A surface that sets aromatic rings beside acidic, glycine-rich loops poses a chemical problem for any partner: it must cover nonpolar groups without leaving the neighbouring carboxylates and backbone carbonyls stripped of water and unpaired. The target here, a MORN repeat variant, offered such a surface, and the binder was a 77-residue minibinder that met it with two helices. All structures and outcomes below were computed rather than measured, so the effects are plausible predictions that remain untested.

Target sequence: MRTLAALLLLALPATAQEASLSPEEFAARVDGRTLTYHSGGAPYGIERYGPGRAVTWSFLDGRCLEGEWYPNAGAICFDYEDGTGPECWRFYDEGGRLRAEFVNDPDAPVLYEVEEAEGPLLCQPEVGV

Starting binder: QNLAFVRKLLEEFIRRVARLLKAFLRFVRNVLKNADDSDGDDSSEEARRAIRLFMYRMMRRLRHYFQEFLRELREHQ

Co-folded model of the target and the binder:
């Protein structure tokens, strides 16, 4: 009769927005995928996630930048070949999609993963726009 | 310095800038249209923040393109 005191502490699953993904959870979510990110309701960019934490980013301008991601101080940081890193984000699971918040500006908008990419990542020659 | 070489470097730099600016303007147009179609003050503030984030990242990239252009120019004479 002493083992039935189940506490109802499970009533707090709604705090998912406040617990950012661990590096391991993030890797499991993104590895091998190509994800389109939106901001302000519009396509913002596309990121391909490859082996060894490799990434390829495009602002949908026909250019692709190779880079890598790594964990840093509870965030996921990105460095790209053009020297524009590090750019650090906290990722959250929001209803089965990723939400990314920029670490350096708490007022910055979020990026949202779109489940279905709008197409393959396109990397065009410099003159072939 | 060889004038043809400098012209080629400058044209490549300008092309990179133009592509990125075109993508930025397309993004801005889409974000503002979404805010106009929405029913809230929150969507206007969200639009401004989205444009600011894109601009921040774009400006860092443009700065790097310009620095790379200058470096390549120096290395050739």
């Amino acid at each position: 009769m002493r083992t039935l005191a189940a506490l109802l502490l499970l009533a707090l699953p709604a705090t998912a927005q406040e617990a950012s993904l661990s590096p391991e959870e993030f890797a499991a979510r993104v590895d091998g995928r190509t994800l389109t990110y939106h901001s302000g309701g519009a396509p913002y960019g596309i990121e391909r996630y490859g082996p060894g934490r490799a990434v390829t980013w495009s602002f949908l301008d026909g250019r692709c930048l190779e880079g890598e991601w790594y964990p840093n101080a509870g965030a996921i940081c990105f460095d790209y070949e053009d020297g524009t890193g590090p750019e650090c984000w906290r990722f959250y699971d929001e209803g089965g999609r990723l939400r990314a918040e920029f670490v350096n500006d708490p007022d910055a908008p979020v990026l949202y993963e779109v489940e279905e990419a709008e197409g393959p990542l396109l990397c065009q020659p410099e003159v072939g726009v | 310095q060889n004038l043809a070489f400098v012209r080629k470097l400058l044209e490549e730099f300008i092309r990179r800038v133009a592509r990125l600016l075109k993508a930025f303007l397309r993004f801005v147009r889409n974000v503002l249209k979404n805010a106009d179609d929405s029913d809230g003050d929150d969507s206007s503030e969200e639009a401004r923040r989205a444009i600011r984030l894109f601009m921040y990242r774009m400006m860092r990239r443009l700065r790097h393109y310009f620095q790379e252009f200058l470096r390549e120019l120096r290395e050739h004479q």

Each design was made from, and compared with, the best one so far, called the reference. Replacements were always in the binder.

The first design was Phe27→Met/Arg52→Leu/Leu53→Phe. Phe27, in the first helix, had lain against target Ser39, Ala42, Pro43 and Tyr44. In the second helix, Arg52 had paired with target Asp105, while Leu53 had nestled among target Tyr44, Trp89, Phe102 and Pro109. The combination was predicted to be severely damaging, and no reliable binding mode emerged. Losing a ring, losing a salt bridge or crowding the aromatic cluster could each have contributed.

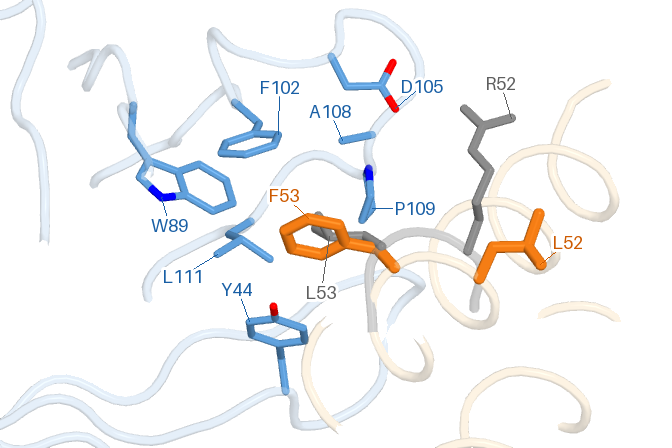
Leu53→Phe and Arg52→Leu near target Tyr44, Trp89, Phe102 and Asp105, with old side chains gray, new ones orange and target residues blue. In every panel, a dashed line is a polar contact in that particular model; a bond that most other predictions lack is treated as absent in the text.

Arg16→Gly/Arg26→Lys/Ala50→Met involved both helices. Arg16 had touched the like-charged target Arg63, Arg26 had hydrogen-bonded to the backbone of target Leu60, and Ala50 had rested on target Ser39. This design was predicted to be damaging. Its placement was too uncertain to assign contacts, but glycine may have weakened the helix, or methionine may have lacked room.

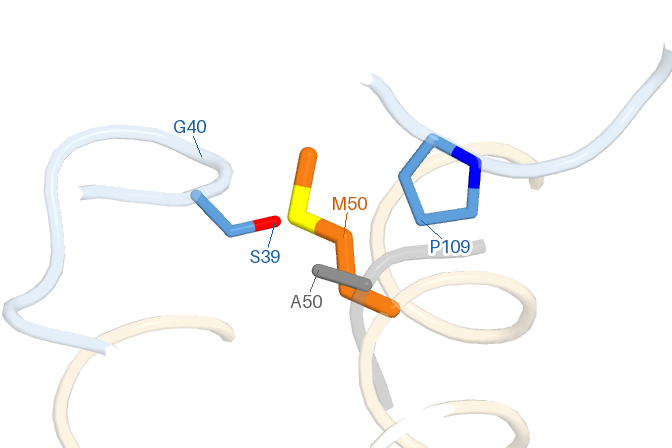
Ala50→Met beside target Ser39, Gly40 and Pro109.

In Asn34→Gln/Arg49→Trp/Ala50→Tyr, the outgoing Asn34 had hydrogen-bonded to the backbone of target Gly40 and Gly41, and Arg49 and Ala50 had touched target Pro109 and Ser39, respectively. The prediction was that the set would be severely damaging, with no dependable docking. Adjacent large rings may have held the second helix off the surface, although the longer amide could also have mattered.

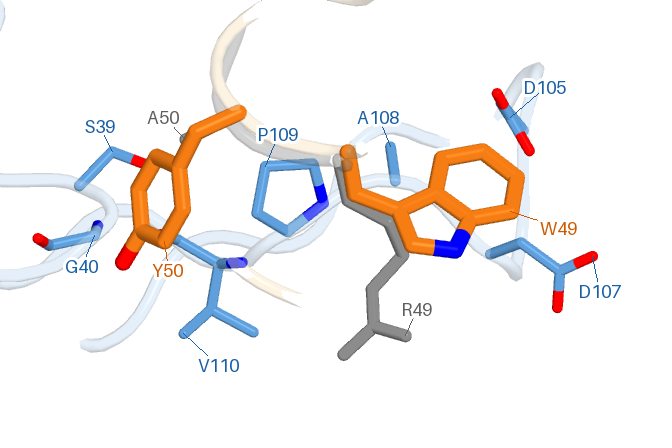
Ala50→Tyr and Arg49→Trp, overlaid on the earlier pose, near target Ser39, Gly40 and Pro109.

Glu68→Arg reversed a charge in the second helix, at a residue with no persistent target contact. It was predicted to be advantageous, and this design became the reference. The arginine made no persistent contact either, so direct pairing did not explain the gain. With target Glu81 and Asp82 in the vicinity, a more favorable long-range electrostatic interaction was a reasonable inference.

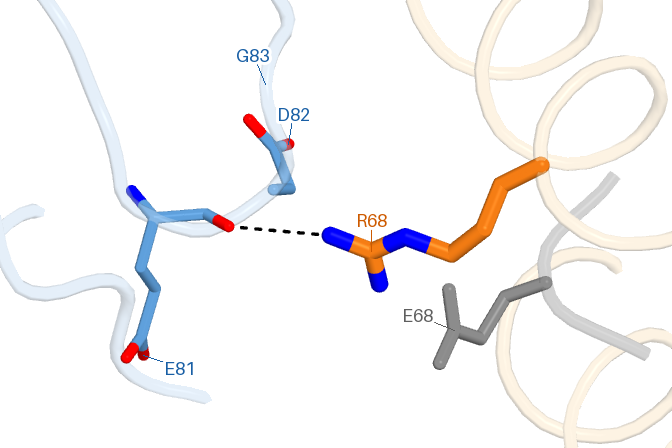
Glu68→Arg in the vicinity of target Glu81, Asp82 and Gly83.

Arg61→Gln altered a second-helix residue that had formed salt bridges with target Asp82 and Glu87, hydrogen-bonded to Thr84 and leaned on Phe59. The replacement was predicted to be damaging. Glutamine touched only target Leu65, and elsewhere binder Glu12 came near the like-charged target Glu126. A neutral amide probably could not stand in for a guanidinium group between carboxylates.

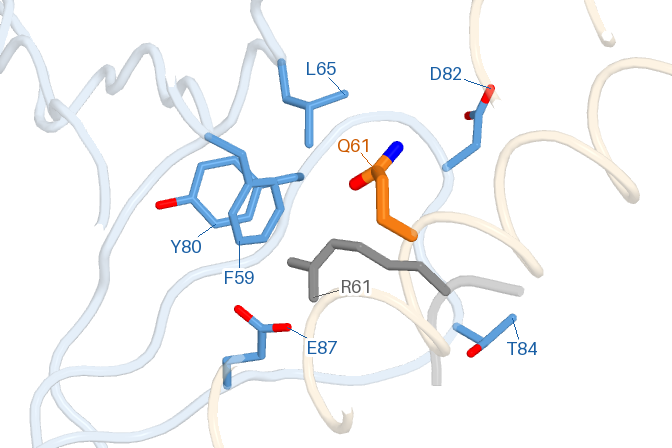
Arg61→Gln among target Phe59, Leu65, Asp82, Thr84 and Glu87.

Arg26→Lys was then examined alone, at the residue that had donated a hydrogen bond to the backbone of target Leu60. It was predicted to be tolerated, with no appreciable change, and the reference stood. Lysine held no lasting contact, suggesting that the bond contributed little. The earlier damage from the design containing Lys26 therefore more likely involved Gly16 or Met50.

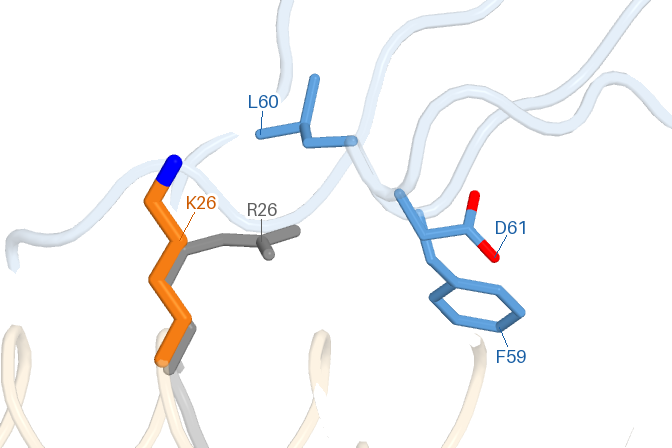
Arg26→Lys next to target Phe59, Leu60 and Asp61.

Arg19→Gln/Leu53→Arg/Arg68→Asn redistributed positive charge. Arg19, in the first helix, had been near target Arg63; Leu53 had touched target Tyr44, Trp89, Phe102, Pro109 and Leu111; Arg68 had lacked a regular partner. Together the replacements were predicted to be tolerated but no better, and none was retained. Gln19 hydrogen-bonded to target Arg63, and Asn68 remained unpaired. Arg53 kept Phe102 and Pro109 and formed a salt bridge with target Glu87, while binder Arg60 lost its own bridge to that acid. New polar interactions may have offset the lost nonpolar contact.

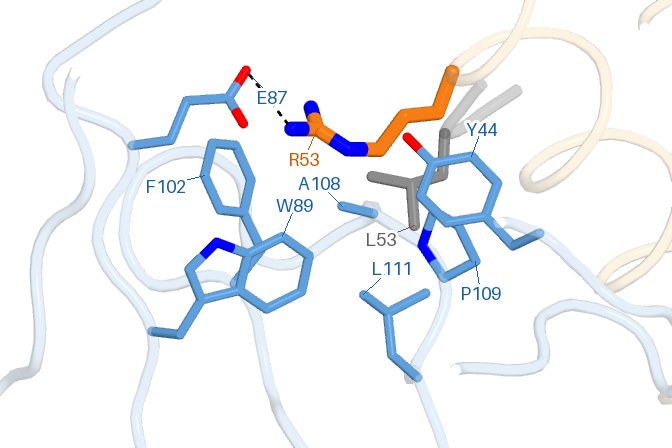
Leu53→Arg among target Tyr44, Glu87, Trp89, Phe102 and Pro109.

Arg61→Ser put a short hydroxyl side chain where arginine had engaged target Asp82, Glu87, Thr84 and Phe59. This replacement was predicted to be damaging. Serine only grazed Phe59 and Asp82. Taken with the glutamine result, this suggested that polarity alone was insufficient, and that the position needed charge and reach.

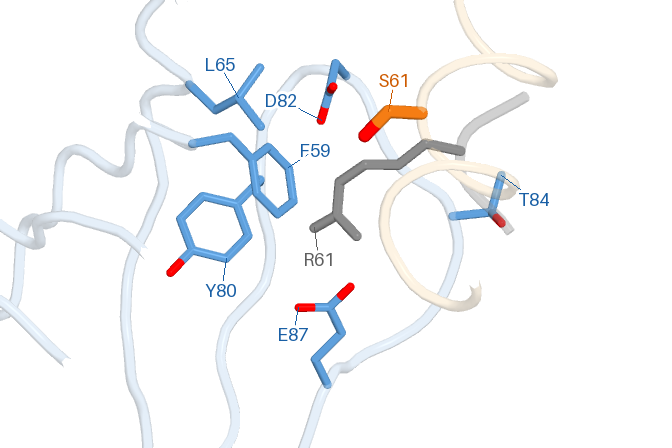
Arg61→Ser facing target Phe59, Asp82, Thr84 and Glu87.

Phe27→Asn/Arg49→Gln/Arg52→Tyr exchanged the ring lying on target Ser39, Ala42, Pro43 and Tyr44, along with the arginines that had met target Pro109 and Asp105. A severely damaging effect was predicted, and the binder could not be placed with confidence. A small amide would cover the ring's patch poorly, but the simultaneous loss of positive charge prevented any single attribution.

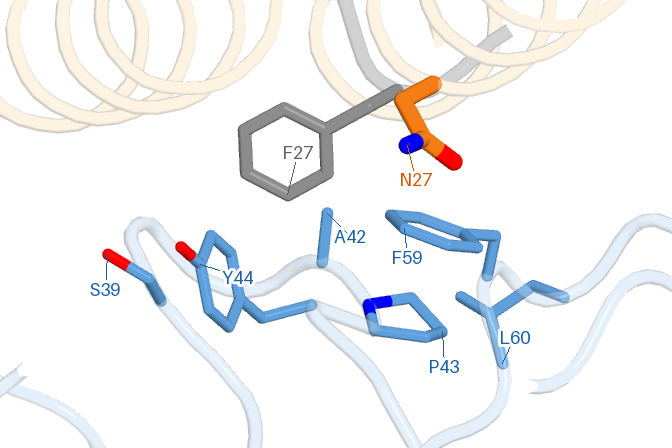
Phe27→Asn over target Ser39, Ala42, Pro43 and Tyr44.

Phe54→Arg concerned a second-helix ring that had sat against target Tyr44 and Phe59. This single replacement was predicted to be severely damaging, leaving no well-defined complex. The likely cause was the cost of burying a charge between aromatic rings, where it would shed water without gaining a carboxylate partner.

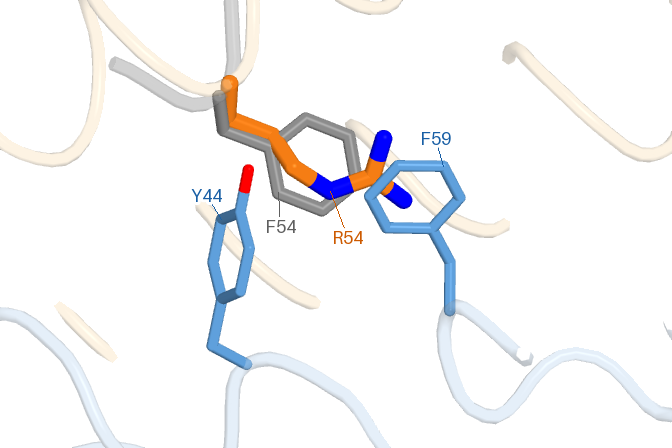
Phe54→Arg beside target Tyr44 and Phe59.

Arg52→Tyr/Phe54→Ile/Arg57→Trp lay wholly in the second helix. Arg52 had paired with target Asp105, and Phe54 had touched target Tyr44 and Phe59. Arg57 had hydrogen-bonded to Tyr44, paired with target Glu87 and run alongside Phe59 and Trp89. The design was predicted to be severely damaging, and its position on the target was unresolved. Lost salt bridges, a branched side chain and a bulky indole were all possible causes.

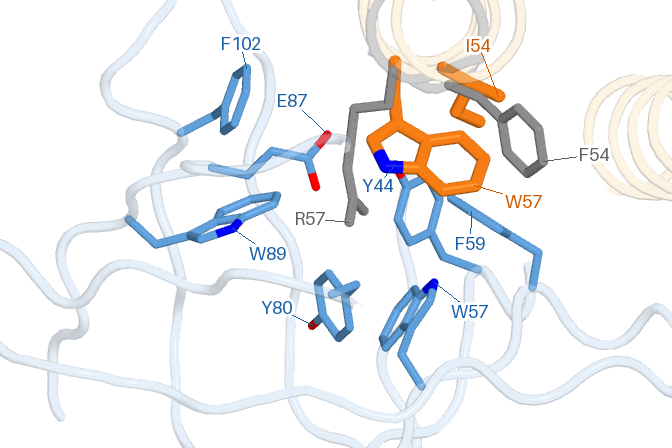
Arg57→Trp and Phe54→Ile, overlaid on the earlier pose, among target Tyr44, Phe59, Glu87 and Trp89.

In Leu20→Tyr/Ala23→Ile/Arg49→Lys, the first-helix Leu20 had touched target Phe59, Ala23 had only brushed target Phe59 and Asp61, and Arg49 had rested on target Pro109. The combination was predicted to be advantageous and became the reference. Tyr20 kept the Phe59 contact, and Ile23 settled more fully against Phe59 and Asp61. Lys49 had no consistent partner, and binder Glu46 lost contact with target Gly40. Better coverage of Phe59 was a plausible reason, though no replacement could be credited alone.

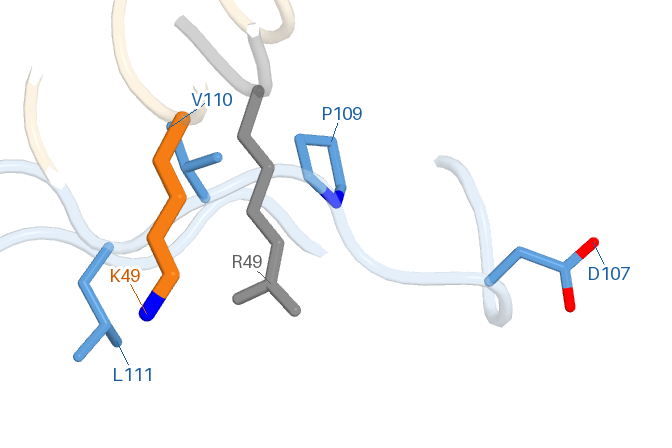
Arg49→Lys near target Asp107, Pro109 and Leu111.

Val31→Phe enlarged a first-helix residue that had lightly touched target Ser39, Gly40 and Ala42. It was predicted to be severely damaging. The new ring found no stable contact, and binder Phe27 lost its hold on Ser39, Ala42 and Pro43. Fresh contacts, from binder Glu46 to target Gly40 and binder Tyr56 to target Asn104, did not compensate. The added bulk apparently displaced the helix from this glycine-rich turn.

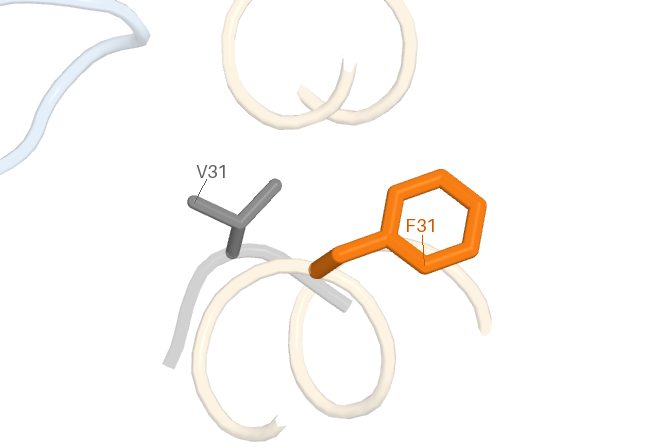
Val31→Phe, with the old binder overlaid on the new pose and no target residue near enough to draw.

Arg57→Ala removed most of a side chain that had hydrogen-bonded to target Tyr44, paired with Glu87 and lain along Phe59 and Trp89. The truncation was predicted to be tolerated, with about the same standing as the reference, which was kept. Alanine scarcely reached Tyr44 and Glu87. Binder Arg60 lay more closely against Glu87, though it lost a hydrogen bond to the backbone of target Thr84. Neighbouring arginines may have sufficed for Glu87; an extensively connected residue need not be essential.

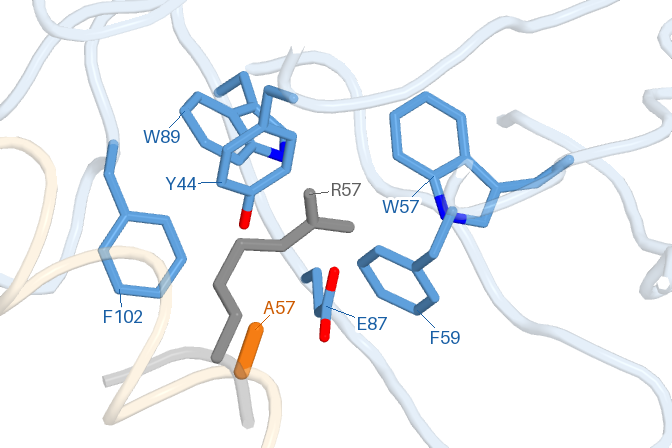
Arg57→Ala among target Tyr44, Trp57, Phe59, Glu87 and Trp89.

Phe27→Tyr added a hydroxyl to the ring that had covered target Ser39, Ala42, Pro43 and Tyr44. The predicted effect was severely damaging. Tyrosine hydrogen-bonded to the Ser39 backbone and still touched Pro43 and Tyr44, but no longer lay against Ser39 and Ala42. Accommodating the hydroxyl probably shifted the ring out of a close fit, at a cost the new bond could not repay.

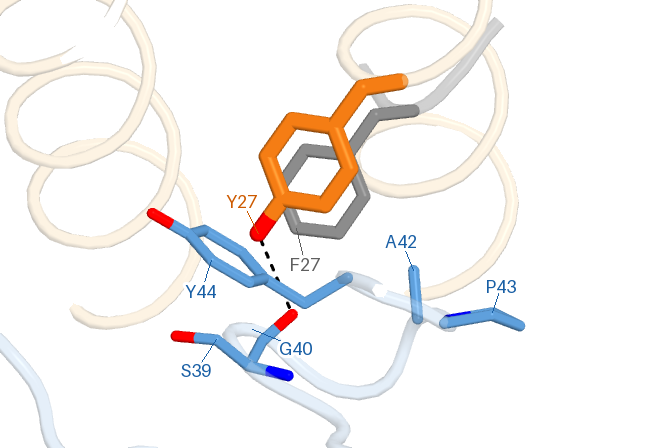
Phe27→Tyr against target Ser39, Ala42, Pro43 and Tyr44.

Tyr20→Gly/Phe27→Pro/Leu53→Gln replaced the residues that had met, respectively, target Phe59, the stretch from Ser39 to Tyr44, and the cluster around Trp89 and Phe102. It was predicted to be severely damaging, and yielded no trustworthy arrangement of the complex. Much nonpolar surface had gone, and glycine and proline would both be expected to destabilize the first helix.

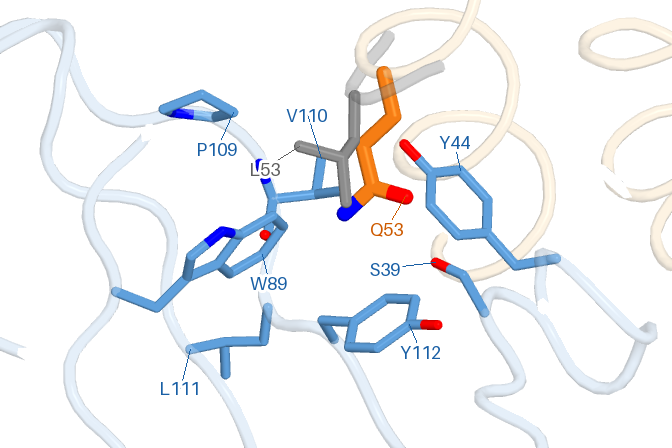
Leu53→Gln, overlaid on the earlier pose, near target Tyr44, Trp89, Pro109 and Leu111.

Tyr20→Phe took the hydroxyl from a ring that had rested on target Phe59. The replacement was predicted to be damaging. Phenylalanine touched the same residue, so the contacts did not account for the difference. Perhaps the hydroxyl suited a position partly exposed to water.

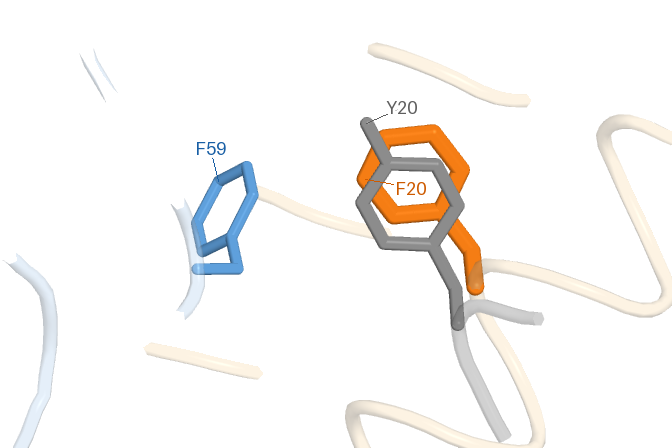
Tyr20→Phe beside target Phe59.

Phe5→Ile/Glu12→Arg/Phe54→Met combined two first-helix positions that had made no sustained target contact with the ring that had lain on target Tyr44 and Phe59. The design was predicted to be advantageous and became the reference. Ile5 and Arg12 stayed out of contact, while Met54 preserved both aromatic contacts. Binder Met58 now reached Phe59, and binder Tyr65 left target Asp82. A flexible nonpolar chain may have fitted the rings better, or the added positive charge may have suited the acidic target; the effects were not separated.

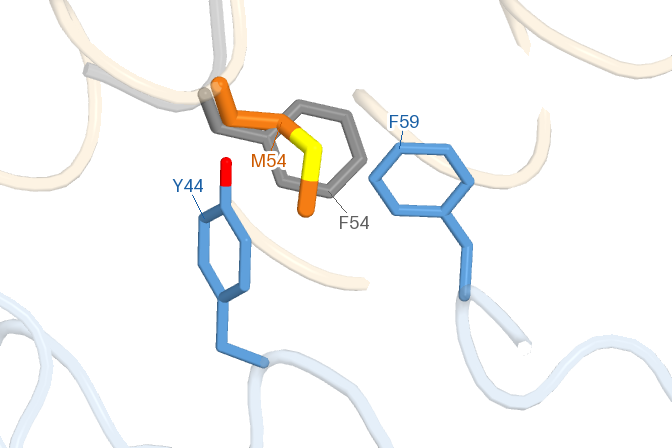
Phe54→Met against target Tyr44 and Phe59.

Leu3→Glu placed an acid near the binder's amino terminus, where leucine had made no regular contact with the target. It was predicted to be tolerated, bringing no clear change, and was not carried forward. Glutamate also stayed clear of the target, consistent with a position outside the interface.

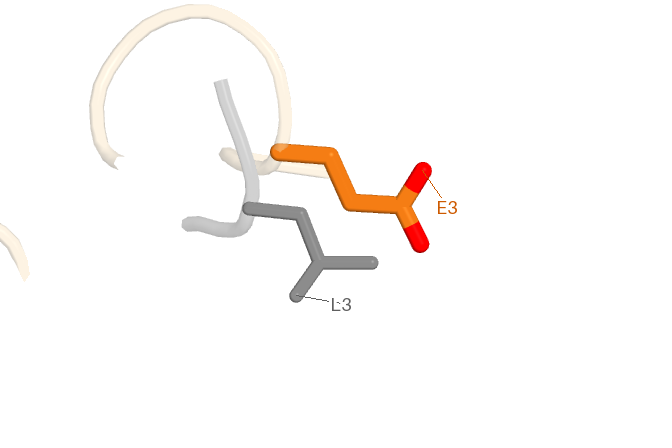
Leu3→Glu, with no target residue near enough to draw.

The best design overall thus carried Phe5→Ile/Glu12→Arg/Leu20→Tyr/Ala23→Ile/Arg49→Lys/Phe54→Met/Glu68→Arg. It was predicted to be far superior to the starting binder, with a confidently modelled interface in which Arg68 now hydrogen-bonded to the backbone of target Asp82.

Final binder: QNLAIVRKLLERFIRRVARYLKIFLRFVRNVLKNADDSDGDDSSEEARKAIRLMMYRMMRRLRHYFQRFLRELREHQ

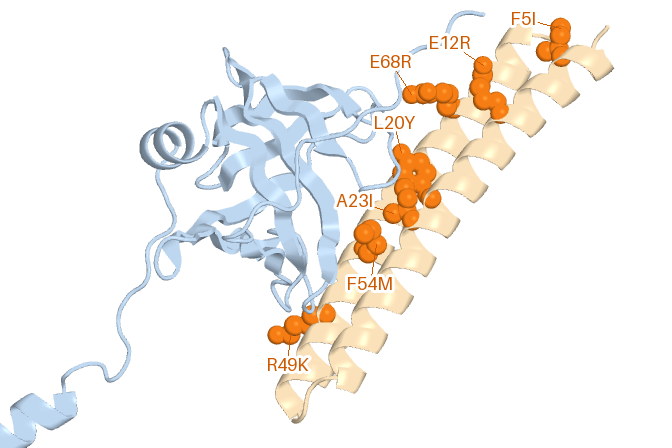
The whole final complex, with the target pale blue, the binder pale orange and the side chains that differ from the start as orange spheres.

For this target, the predictions favored a closely fitted nonpolar centre with basic residues around it. The centre called for phenylalanine at binder position 27, over target Ser39 to Tyr44, and a nonpolar residue at 54, methionine or phenylalanine, against target Tyr44 and Phe59. Tyrosine at 20 was preferred to phenylalanine and, with isoleucine at 23, helped cover Phe59. Leucine at 53 occupied the cluster around target Trp89 and Phe102, although arginine was accommodated there alongside other replacements.

At the acidic loop, the predictions favored arginine at binder position 61, reaching target Asp82 and Glu87, and arginine over glutamate at 68. Binder Arg26 and Arg57 could each be replaced with little predicted cost, while Arg52 and Arg60 formed salt bridges whose worth was never isolated. The features to avoid were a hydroxyl on the ring at 27, a bulky ring at 31, a positive charge at 54 and a shorter, neutral side chain at 61. Large residues at 50 and helix-breaking residues in the first helix were also suspect, though they appeared only in combinations.